Scientist: The target is GTP cyclohydrolase I FolE from Fannyhessea vaginae: MDEQQLQKIQDGVRLILEGLGEDTARSGLLDTPARVARALHEFMQPTRLTNQTIFEKSFNAQCNDIVVVKNIAFSSLCEHHLLPFYGVAHIAYLPSADGHVCGLSKLARIVDKYAHRLQIQEGLTQKIAEAIMDGTHAQGVYVCMDATHTCMSLRGVCKRESTTRTQSTLGVFTNMDKKQEVMRLLFG

The starting minibinder is: DPELDALVERAPTASDVETMNEAVRVLRRRGEEEPTPAAAIDGITALLEIRANSRRGTLRADDEMDR

Folding the sequences together gives this model.
Amino acid sequence: MDEQQLQKIQDGVRLILEGLGEDTARSGLLDTPARVARALHEFMQPTRLTNQTIFEKSFNAQCNDIVVVKNIAFSSLCEHHLLPFYGVAHIAYLPSADGHVCGLSKLARIVDKYAHRLQIQEGLTQKIAEAIMDGTHAQGVYVCMDATHTCMSLRGVCKRESTTRTQSTLGVFTNMDKKQEVMRLLFG
Amino acid sequence: DPELDALVERAPTASDVETMNEAVRVLRRRGEEEPTPAAAIDGITALLEIRANSRRGTLRADDEMDR
Repeated sequence: MDEQQLQKIQDGVRLILEGLGEDTARSGLLDTPARVARALHEFMQPTRLTNQTIFEKSFNAQCNDIVVVKNIAFSSLCEHHLLPFYGVAHIAYLPSADGHVCGLSKLARIVDKYAHRLQIQEGLTQKIAEAIMDGTHAQGVYVCMDATHTCMSLRGVCKRESTTRTQSTLGVFTNMDKKQEVMRLLFG
Repeated sequence: DPELDALVERAPTASDVETMNEAVRVLRRRGEEEPTPAAAIDGITALLEIRANSRRGTLRADDEMDR
């Protein structure tokens, strides 16, 4: 935790509140800049592990079939508005030809590693797929992310709820028959 | 906001998405009742805190793996 960076964030939040016409001296707002700065800093904290370390342990399962992991929770920040988007990721991969698989928790760790950044959902989906393909030497990877993008109105009128689905398809899953198999396994 | 604070305290659970959805519903209700900049910032902060609290366990596990 870098105290200079946290102070900079706190000063920025205070300036935002002042610019919006709020009384930053009132008791309800005295701690708000520090609270926002800590939340942002912790949310944005980079994972210390490299992709190599995350995928380091594999085991020979002689697996020639598609592996799926569903409902991996994630949250991220949209780079356009600094507002959260959140939801679930679904992942399918066909293991490398030698039949080695990664531990299932490692997929969730890769999602977490890439999600805690400012970005757009399409880019996040692509980066996760690429990281899995590179780290596991998979013959194919499919990643789907379903997210709610938060929005707020200063007048109390919220835009209607919507979800956004993005996907990334790599390797053998670009073949239509293989992709159809993945879609059946994930979505039924 | 006591309702948002309760959600932040609950966030170390496995149900992050449900907690986030509930927080968003509270924010919509508050925006209709009291549309102030301070309330909007408090709401966005609570969303960040919900995820940050849940993430704390993941980061701790990563540190242990490093050893």

Every structure and binding outcome here comes from prediction, not measurement. What does the binder edit T36S do?

Colleague: T36 sits in a binder loop and only grazes the target's E22. Predicted affinity is about the same with serine, so the parent sequence stays. S36 grazes E22 too, which suggests that threonine's extra methyl contributes little. Elsewhere, binder D5 loses its salt bridge to target R35.

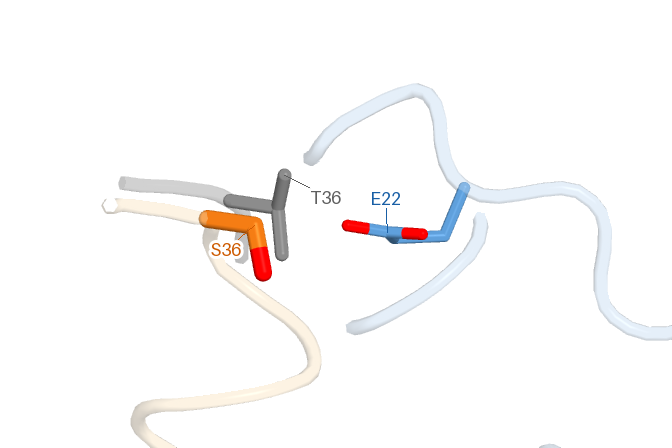
T36S beside target E22, with the old side chain gray, the new one orange and target residues blue. These views use one predicted model apiece and draw its polar contacts as dashes; the text follows the consensus of the predictions, so the two can differ.

Scientist: What about R55K, in helix 3?

Colleague: R55 hydrogen-bonds to the target's F43 and Q45 backbone and to T47 and H116, rests against H116, and forms a salt bridge with D112. Predicted affinity decreases with lysine. The variant cannot be placed reliably, so its contacts are unknown, but positive charge alone may not replace arginine's broad, hydrogen-bonding guanidinium group.

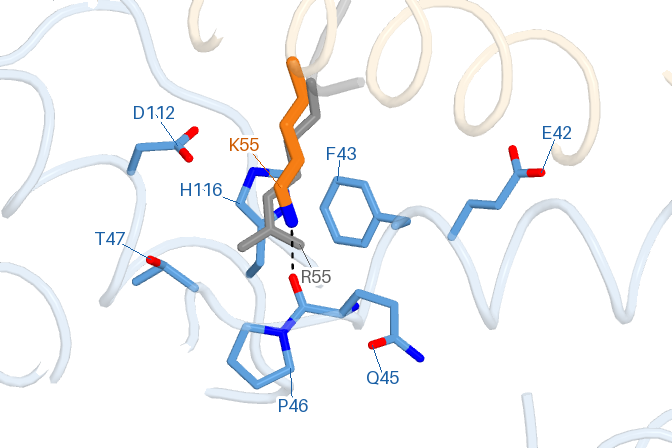
R55K with target E42, F43, Q45, T47, D112 and H116.

Scientist: And P37Y, near the start of that helix?

Colleague: P37 lies against the target's L20 and E22. Tyrosine is expected to hurt. The modelled placement is again uncertain, so I can only suggest that a compact proline suits this spot better than a large aromatic ring.

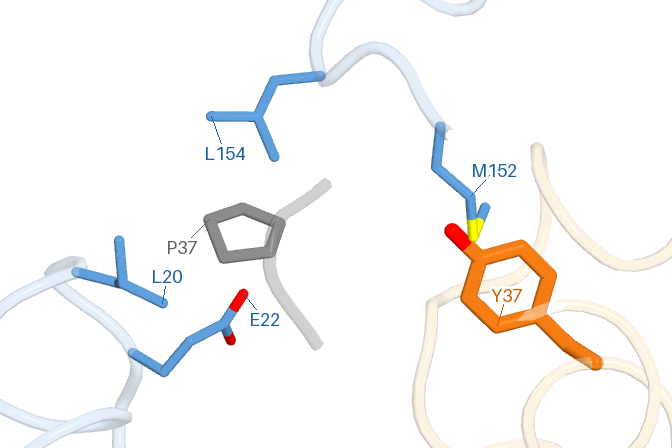
P37Y laid onto the earlier design's pose, with target L20, E22, M152 and L154.

Scientist: How does P35M compare?

Colleague: This loop proline touches target R155. Predicted affinity hardly moves, and the edit is not kept. M35 finds no consistent partner, and binder D63 loses its salt bridge to target R48, so neither interaction seems essential.

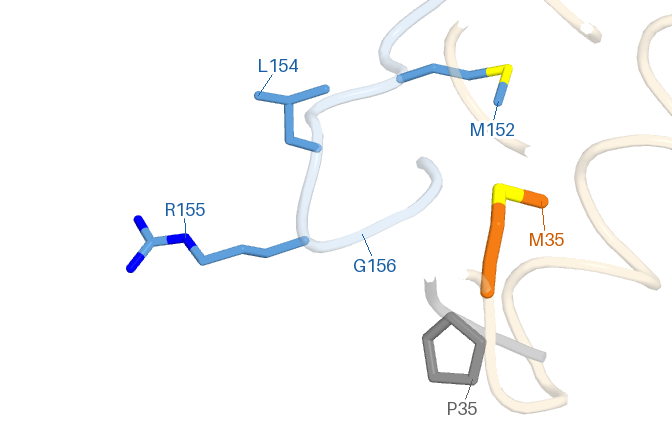
P35M near target M152, L154, R155 and G156.

Scientist: What happens with D62L?

Colleague: D62, toward the end of helix 3, contacts target L49. Predicted affinity increases, and this becomes the parent sequence. L62 nestles against the target's S105, A108 and R109, with a backbone hydrogen bond to R109. Leucine probably covers the nonpolar parts of that helix better than a carboxylate could.

Other contacts shift too and may contribute. Binder D63 switches its salt bridge from target R48 to R109, binder D16 and R28 reach target A73 and S153 respectively, and binder D5 loses its bridge to target R35.

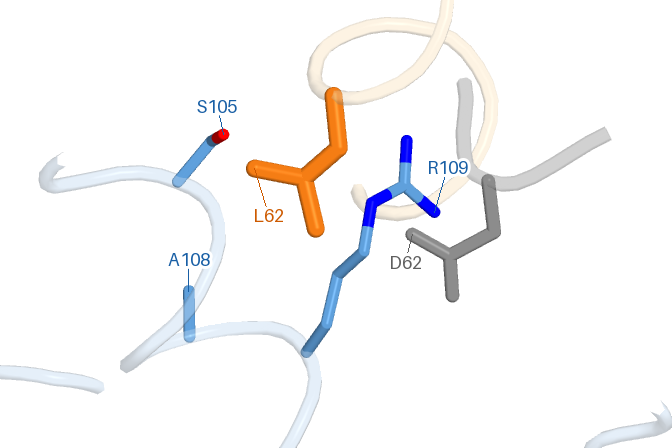
D62L with target S105, A108 and R109, the old binder laid onto the new pose.

Scientist: The next step pairs N21Y/T45L. What do those positions touch?

Colleague: N21, in helix 2, leans on target Y86 and hydrogen-bonds to it, while T45, in helix 3, meets target R35 and V36. The pair is computed to be unfavorable. L45 keeps the same partners, but Y21 gives up Y86 and merely brushes target E161. Binder A38 also loses its packing against target E22 and L29. The missing hydrogen bond is a plausible cause, though neither edit is isolated.

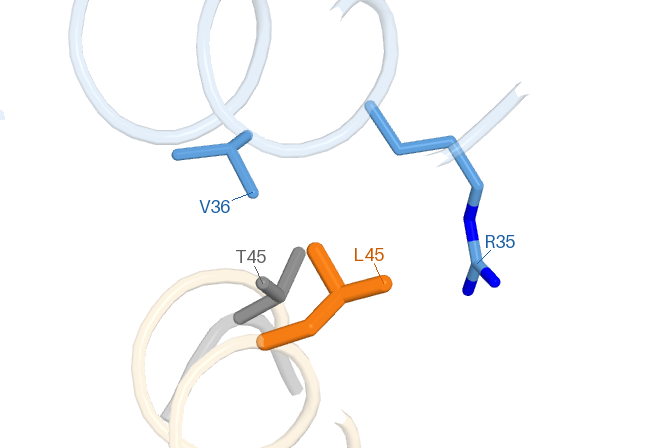
T45L against target R35 and V36.

Scientist: And N21D/R51M?

Colleague: N21 has those same Y86 contacts. R51, in helix 3, lies against target F43 and S75 and hydrogen-bonds to S75. Predicted affinity increases greatly, and both edits join D62L in the parent sequence.

D21 preserves the packing and hydrogen bond with Y86, while M51 fits among target F43, S75, L77 and P84. Binder A52 and R55 gain packing against target A39 and F43 respectively, while binder R28 and R55 lose it against target S153 and D112. A flexible, uncharged methionine plausibly suits this largely nonpolar pocket better than arginine, but the credit belongs to the pair.

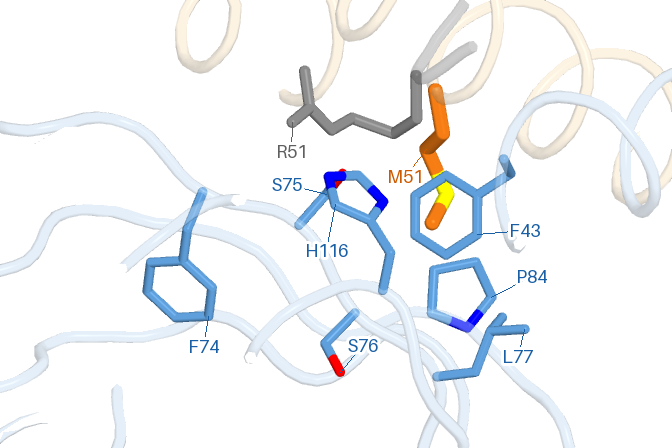
R51M among target F43, S75, L77, P84 and H116.

Scientist: What does R25W/R55L do?

Colleague: R25, in helix 2, has no lasting contact with the target. R55 now hydrogen-bonds to the target backbone at E42, F43 and Q45, rests on F43 and H116, and pairs with D112. These edits are expected to hurt badly. No reliable pose emerges. Leucine cannot make arginine's polar interactions, which may explain the drop, though the tryptophan could contribute.

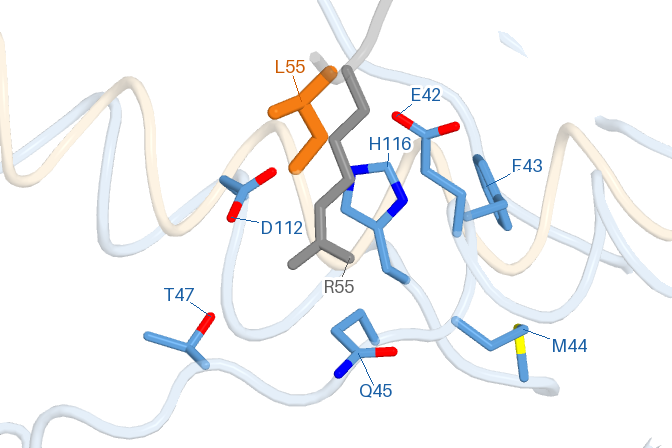
R55L laid onto the earlier design's pose, with target E42, F43, Q45, D112 and H116.

Scientist: How about R55Q/M65H?

Colleague: R55 holds that same network, and M65, late in helix 3, touches target S105. Predicted affinity decreases sharply. Q55 contacts and hydrogen-bonds to target H116 but lacks the backbone bonds and salt bridge, and H65 only skims S105. Binder E49 and A52 also lose packing against target R35 and A39. Glutamine is probably too short, besides being neutral, although its effect is mixed with that of M65H.

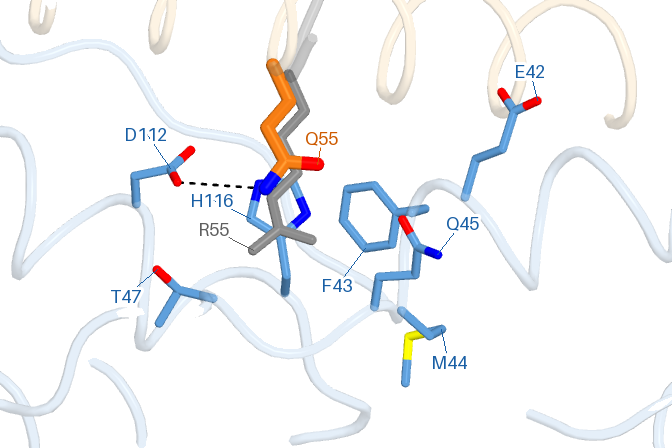
R55Q with target E42, F43, Q45, D112 and H116.

Scientist: And R55E by itself?

Colleague: That reverses the charge of the residue linking the target's backbone to D112. It is computed to be strongly unfavorable. E55 touches and hydrogen-bonds to target H116, but loses the backbone bonds and puts a negative charge near D112. Repulsion and the loss of hydrogen-bond donors likely act together. Elsewhere, binder M65 gains target L104, and binder D16 loses target A73.

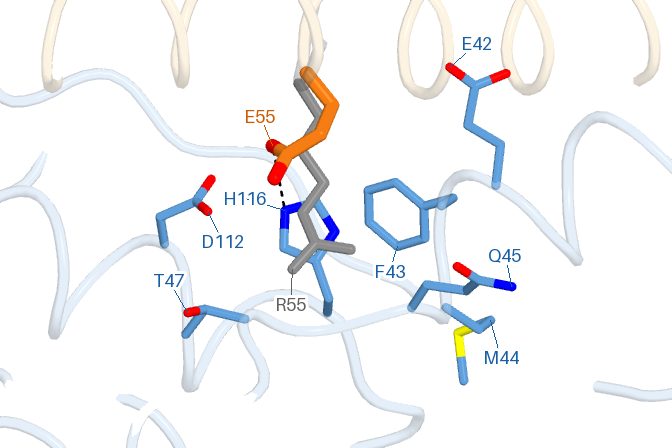
R55E with target E42, F43, Q45, D112 and H116.

Scientist: What comes of L47G?

Colleague: L47, in helix 3, sits against target T150. Predicted affinity decreases. G47 makes no consistent target contact, so the cost probably comes from lost packing, perhaps compounded by glycine's tendency to destabilize helices.

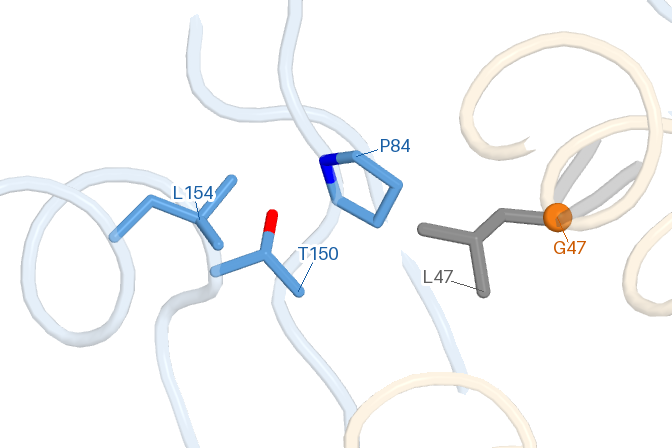
L47G near target P84, T150 and L154.

Scientist: What about R28K, in helix 2?

Colleague: R28 lies against target R160, bringing like charges close. Lysine leaves predicted affinity essentially unchanged, and the parent sequence stays. K28 touches target S153 and forms a salt bridge with E161. That looks more comfortable, so the contacts do not explain the lack of a gain.

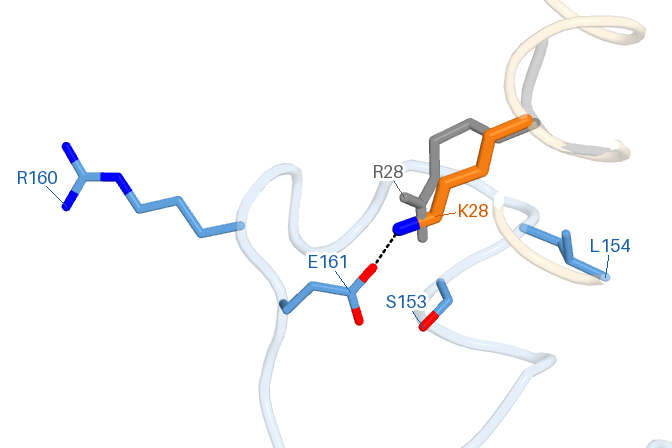
R28K with target S153, L154, R160 and E161.

Scientist: How does L48R/R55K fare?

Colleague: L48, in helix 3, contacts target L40, and R55 has its backbone bonds and its bridge to target D112. Together the edits are expected to hurt a great deal. R48 still touches L40 and adds a hydrogen bond to the backbone of target L82. K55 keeps the backbone bonds and the packing against target F43 and H116, but not the salt bridge. That loss, a charge placed in nonpolar surroundings at binder position 48, or both could be responsible.

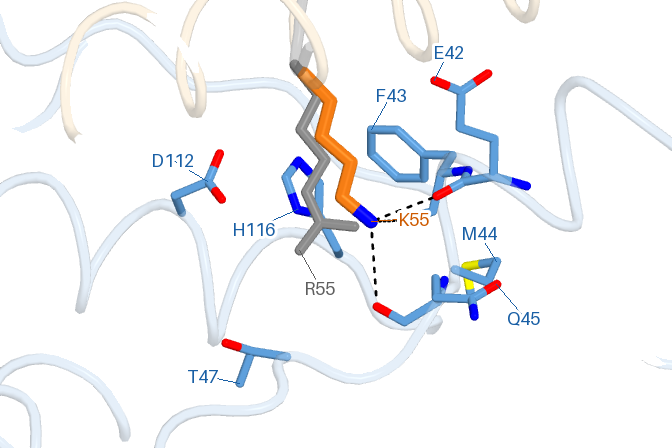
R55K among target E42, F43, Q45, D112 and H116.

Scientist: And V24I?

Colleague: V24, in helix 2, rests on target Y86. The edit is computed to be roughly neutral and is not carried forward. I24 meets target T150 and L154 instead, apparently trading one patch of packing for another of similar value.

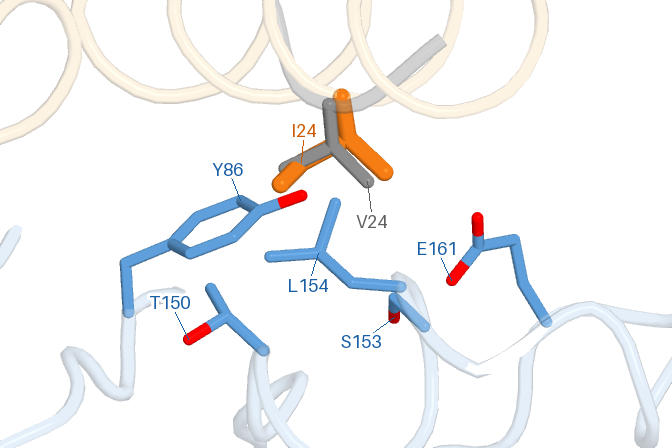
V24I near target Y86, T150, S153, L154 and E161.

Scientist: What does D16L do on that helix?

Colleague: D16 touches target A73. Leucine is computed to be favorable and enters the parent sequence. L16 extends along the target strand over A73, F74 and S75, although binder V24 loses contact with target Y86. A nonpolar side chain probably covers this strand without the cost of stripping water from a carboxylate.

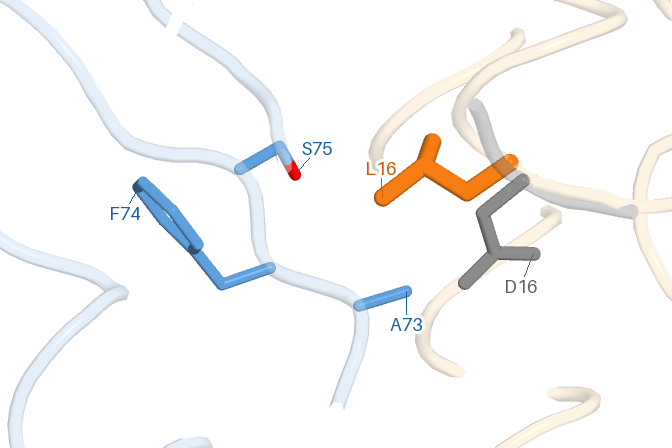
D16L along target A73, F74 and S75.

Scientist: What happens with M51F?

Colleague: M51 occupies the pocket formed by target F43, S75, L77 and P84. With phenylalanine, predicted affinity decreases. F51 keeps F43, S75 and P84 and reaches target S76 and Y86, but loses L77, while binder A52 loses target F43. The rigid ring may fit less well than methionine's flexible chain, so shape seems to matter along with hydrophobicity.

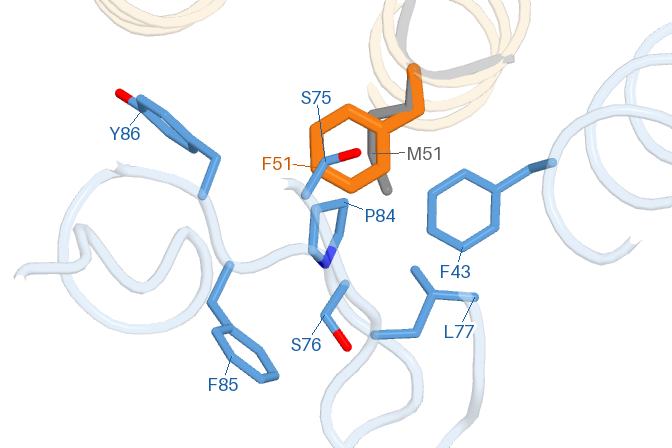
M51F among target F43, S75, S76, L77, P84 and Y86.

Scientist: And the step with R55M/L62I?

Colleague: R55 has its usual network, now including a hydrogen bond to target H116. L62 contacts target S105, A108 and R109, with its backbone bond to R109. The combination is expected to hurt. M55 lies against target E42, F43 and H116 without any of the polar links, and I62 loses S105 and the backbone bond.

Binder M51 and L59 gain packing against target S76 and D112, while binder A52 and R56 lose it against target F43 and E42. Packing alone probably cannot replace arginine's network, but L62I may share the cost.

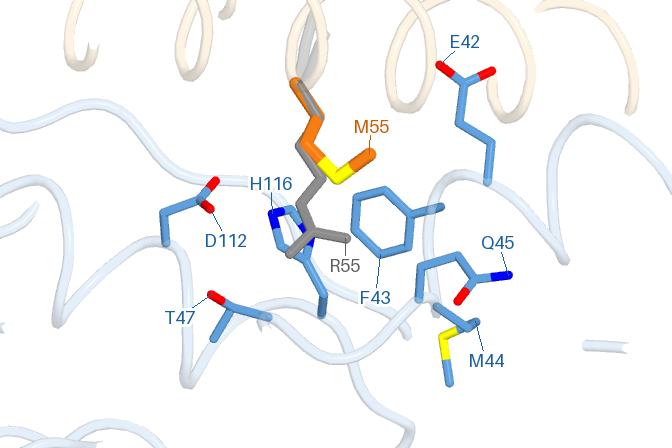
R55M with target E42, F43, Q45, D112 and H116.

Scientist: What about its neighbor, R56I?

Colleague: R56 rests against target E42 and forms a salt bridge with it. Predicted affinity stays about level, so the parent sequence is retained. I56 keeps the contact without the charge pairing, and binder E49 loses packing against target R35. The bridge to E42 appears dispensable.

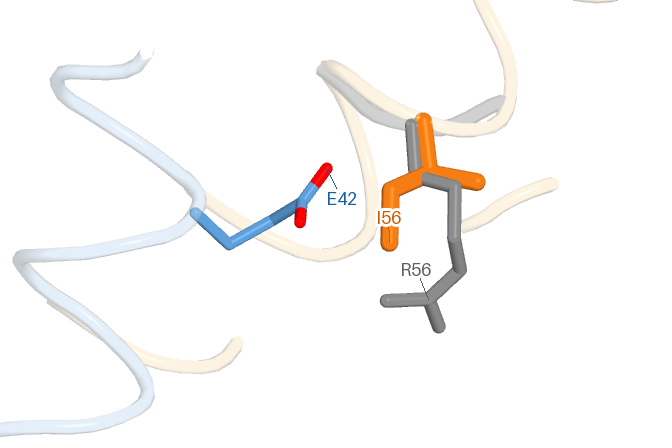
R56I beside target E42.

Scientist: Which design ranks best overall?

Colleague: The one carrying D16L/N21D/R51M/D62L, with a confidently modelled interface and far higher predicted affinity than the start: DPELDALVERAPTASLVETMDEAVRVLRRRGEEEPTPAAAIDGITALLEIMANSRRGTLRALDEMDR

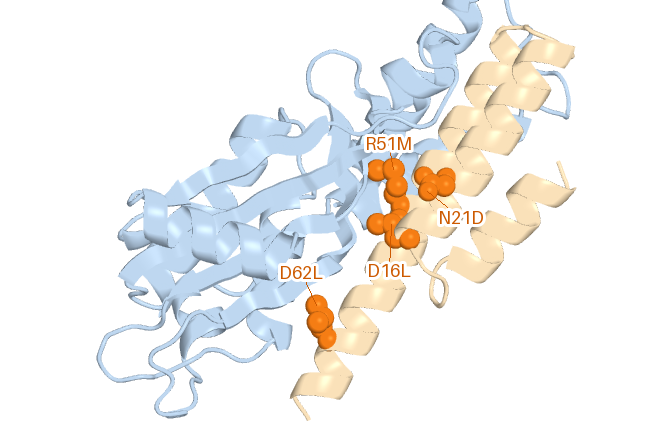
The whole final complex, with the target pale blue, the binder pale orange and side chains that differ from the start as orange spheres.

Scientist: So what does this target want from a binder?

Colleague: The predictions favor arginine at binder position 55, where it links the target's E42, F43 and Q45 backbone with D112 and H116. Every variant replacing it ranks lower, whether the edit comes alone or in a pair.

They also favor well-fitted nonpolar side chains on the binder: leucine at 16 over the target's A73 to S75 strand, leucine at 62 against target S105, A108 and R109, and leucine at 47 against target P84 and T150. Methionine at binder position 51, between target F43, L77 and P84, is favored together with aspartate at 21, which keeps a hydrogen bond to target Y86. Proline is preferred to tyrosine at binder position 37.

On the binder, the predictions argue against a negative charge at 55, phenylalanine at 51 and glycine at 47. Tyrosine at 21 and arginine at 48 are suspect too, though seen only in paired edits. T36S, P35M, R28K, V24I and R56I are each expected to make little difference, so those positions appear to offer the most freedom.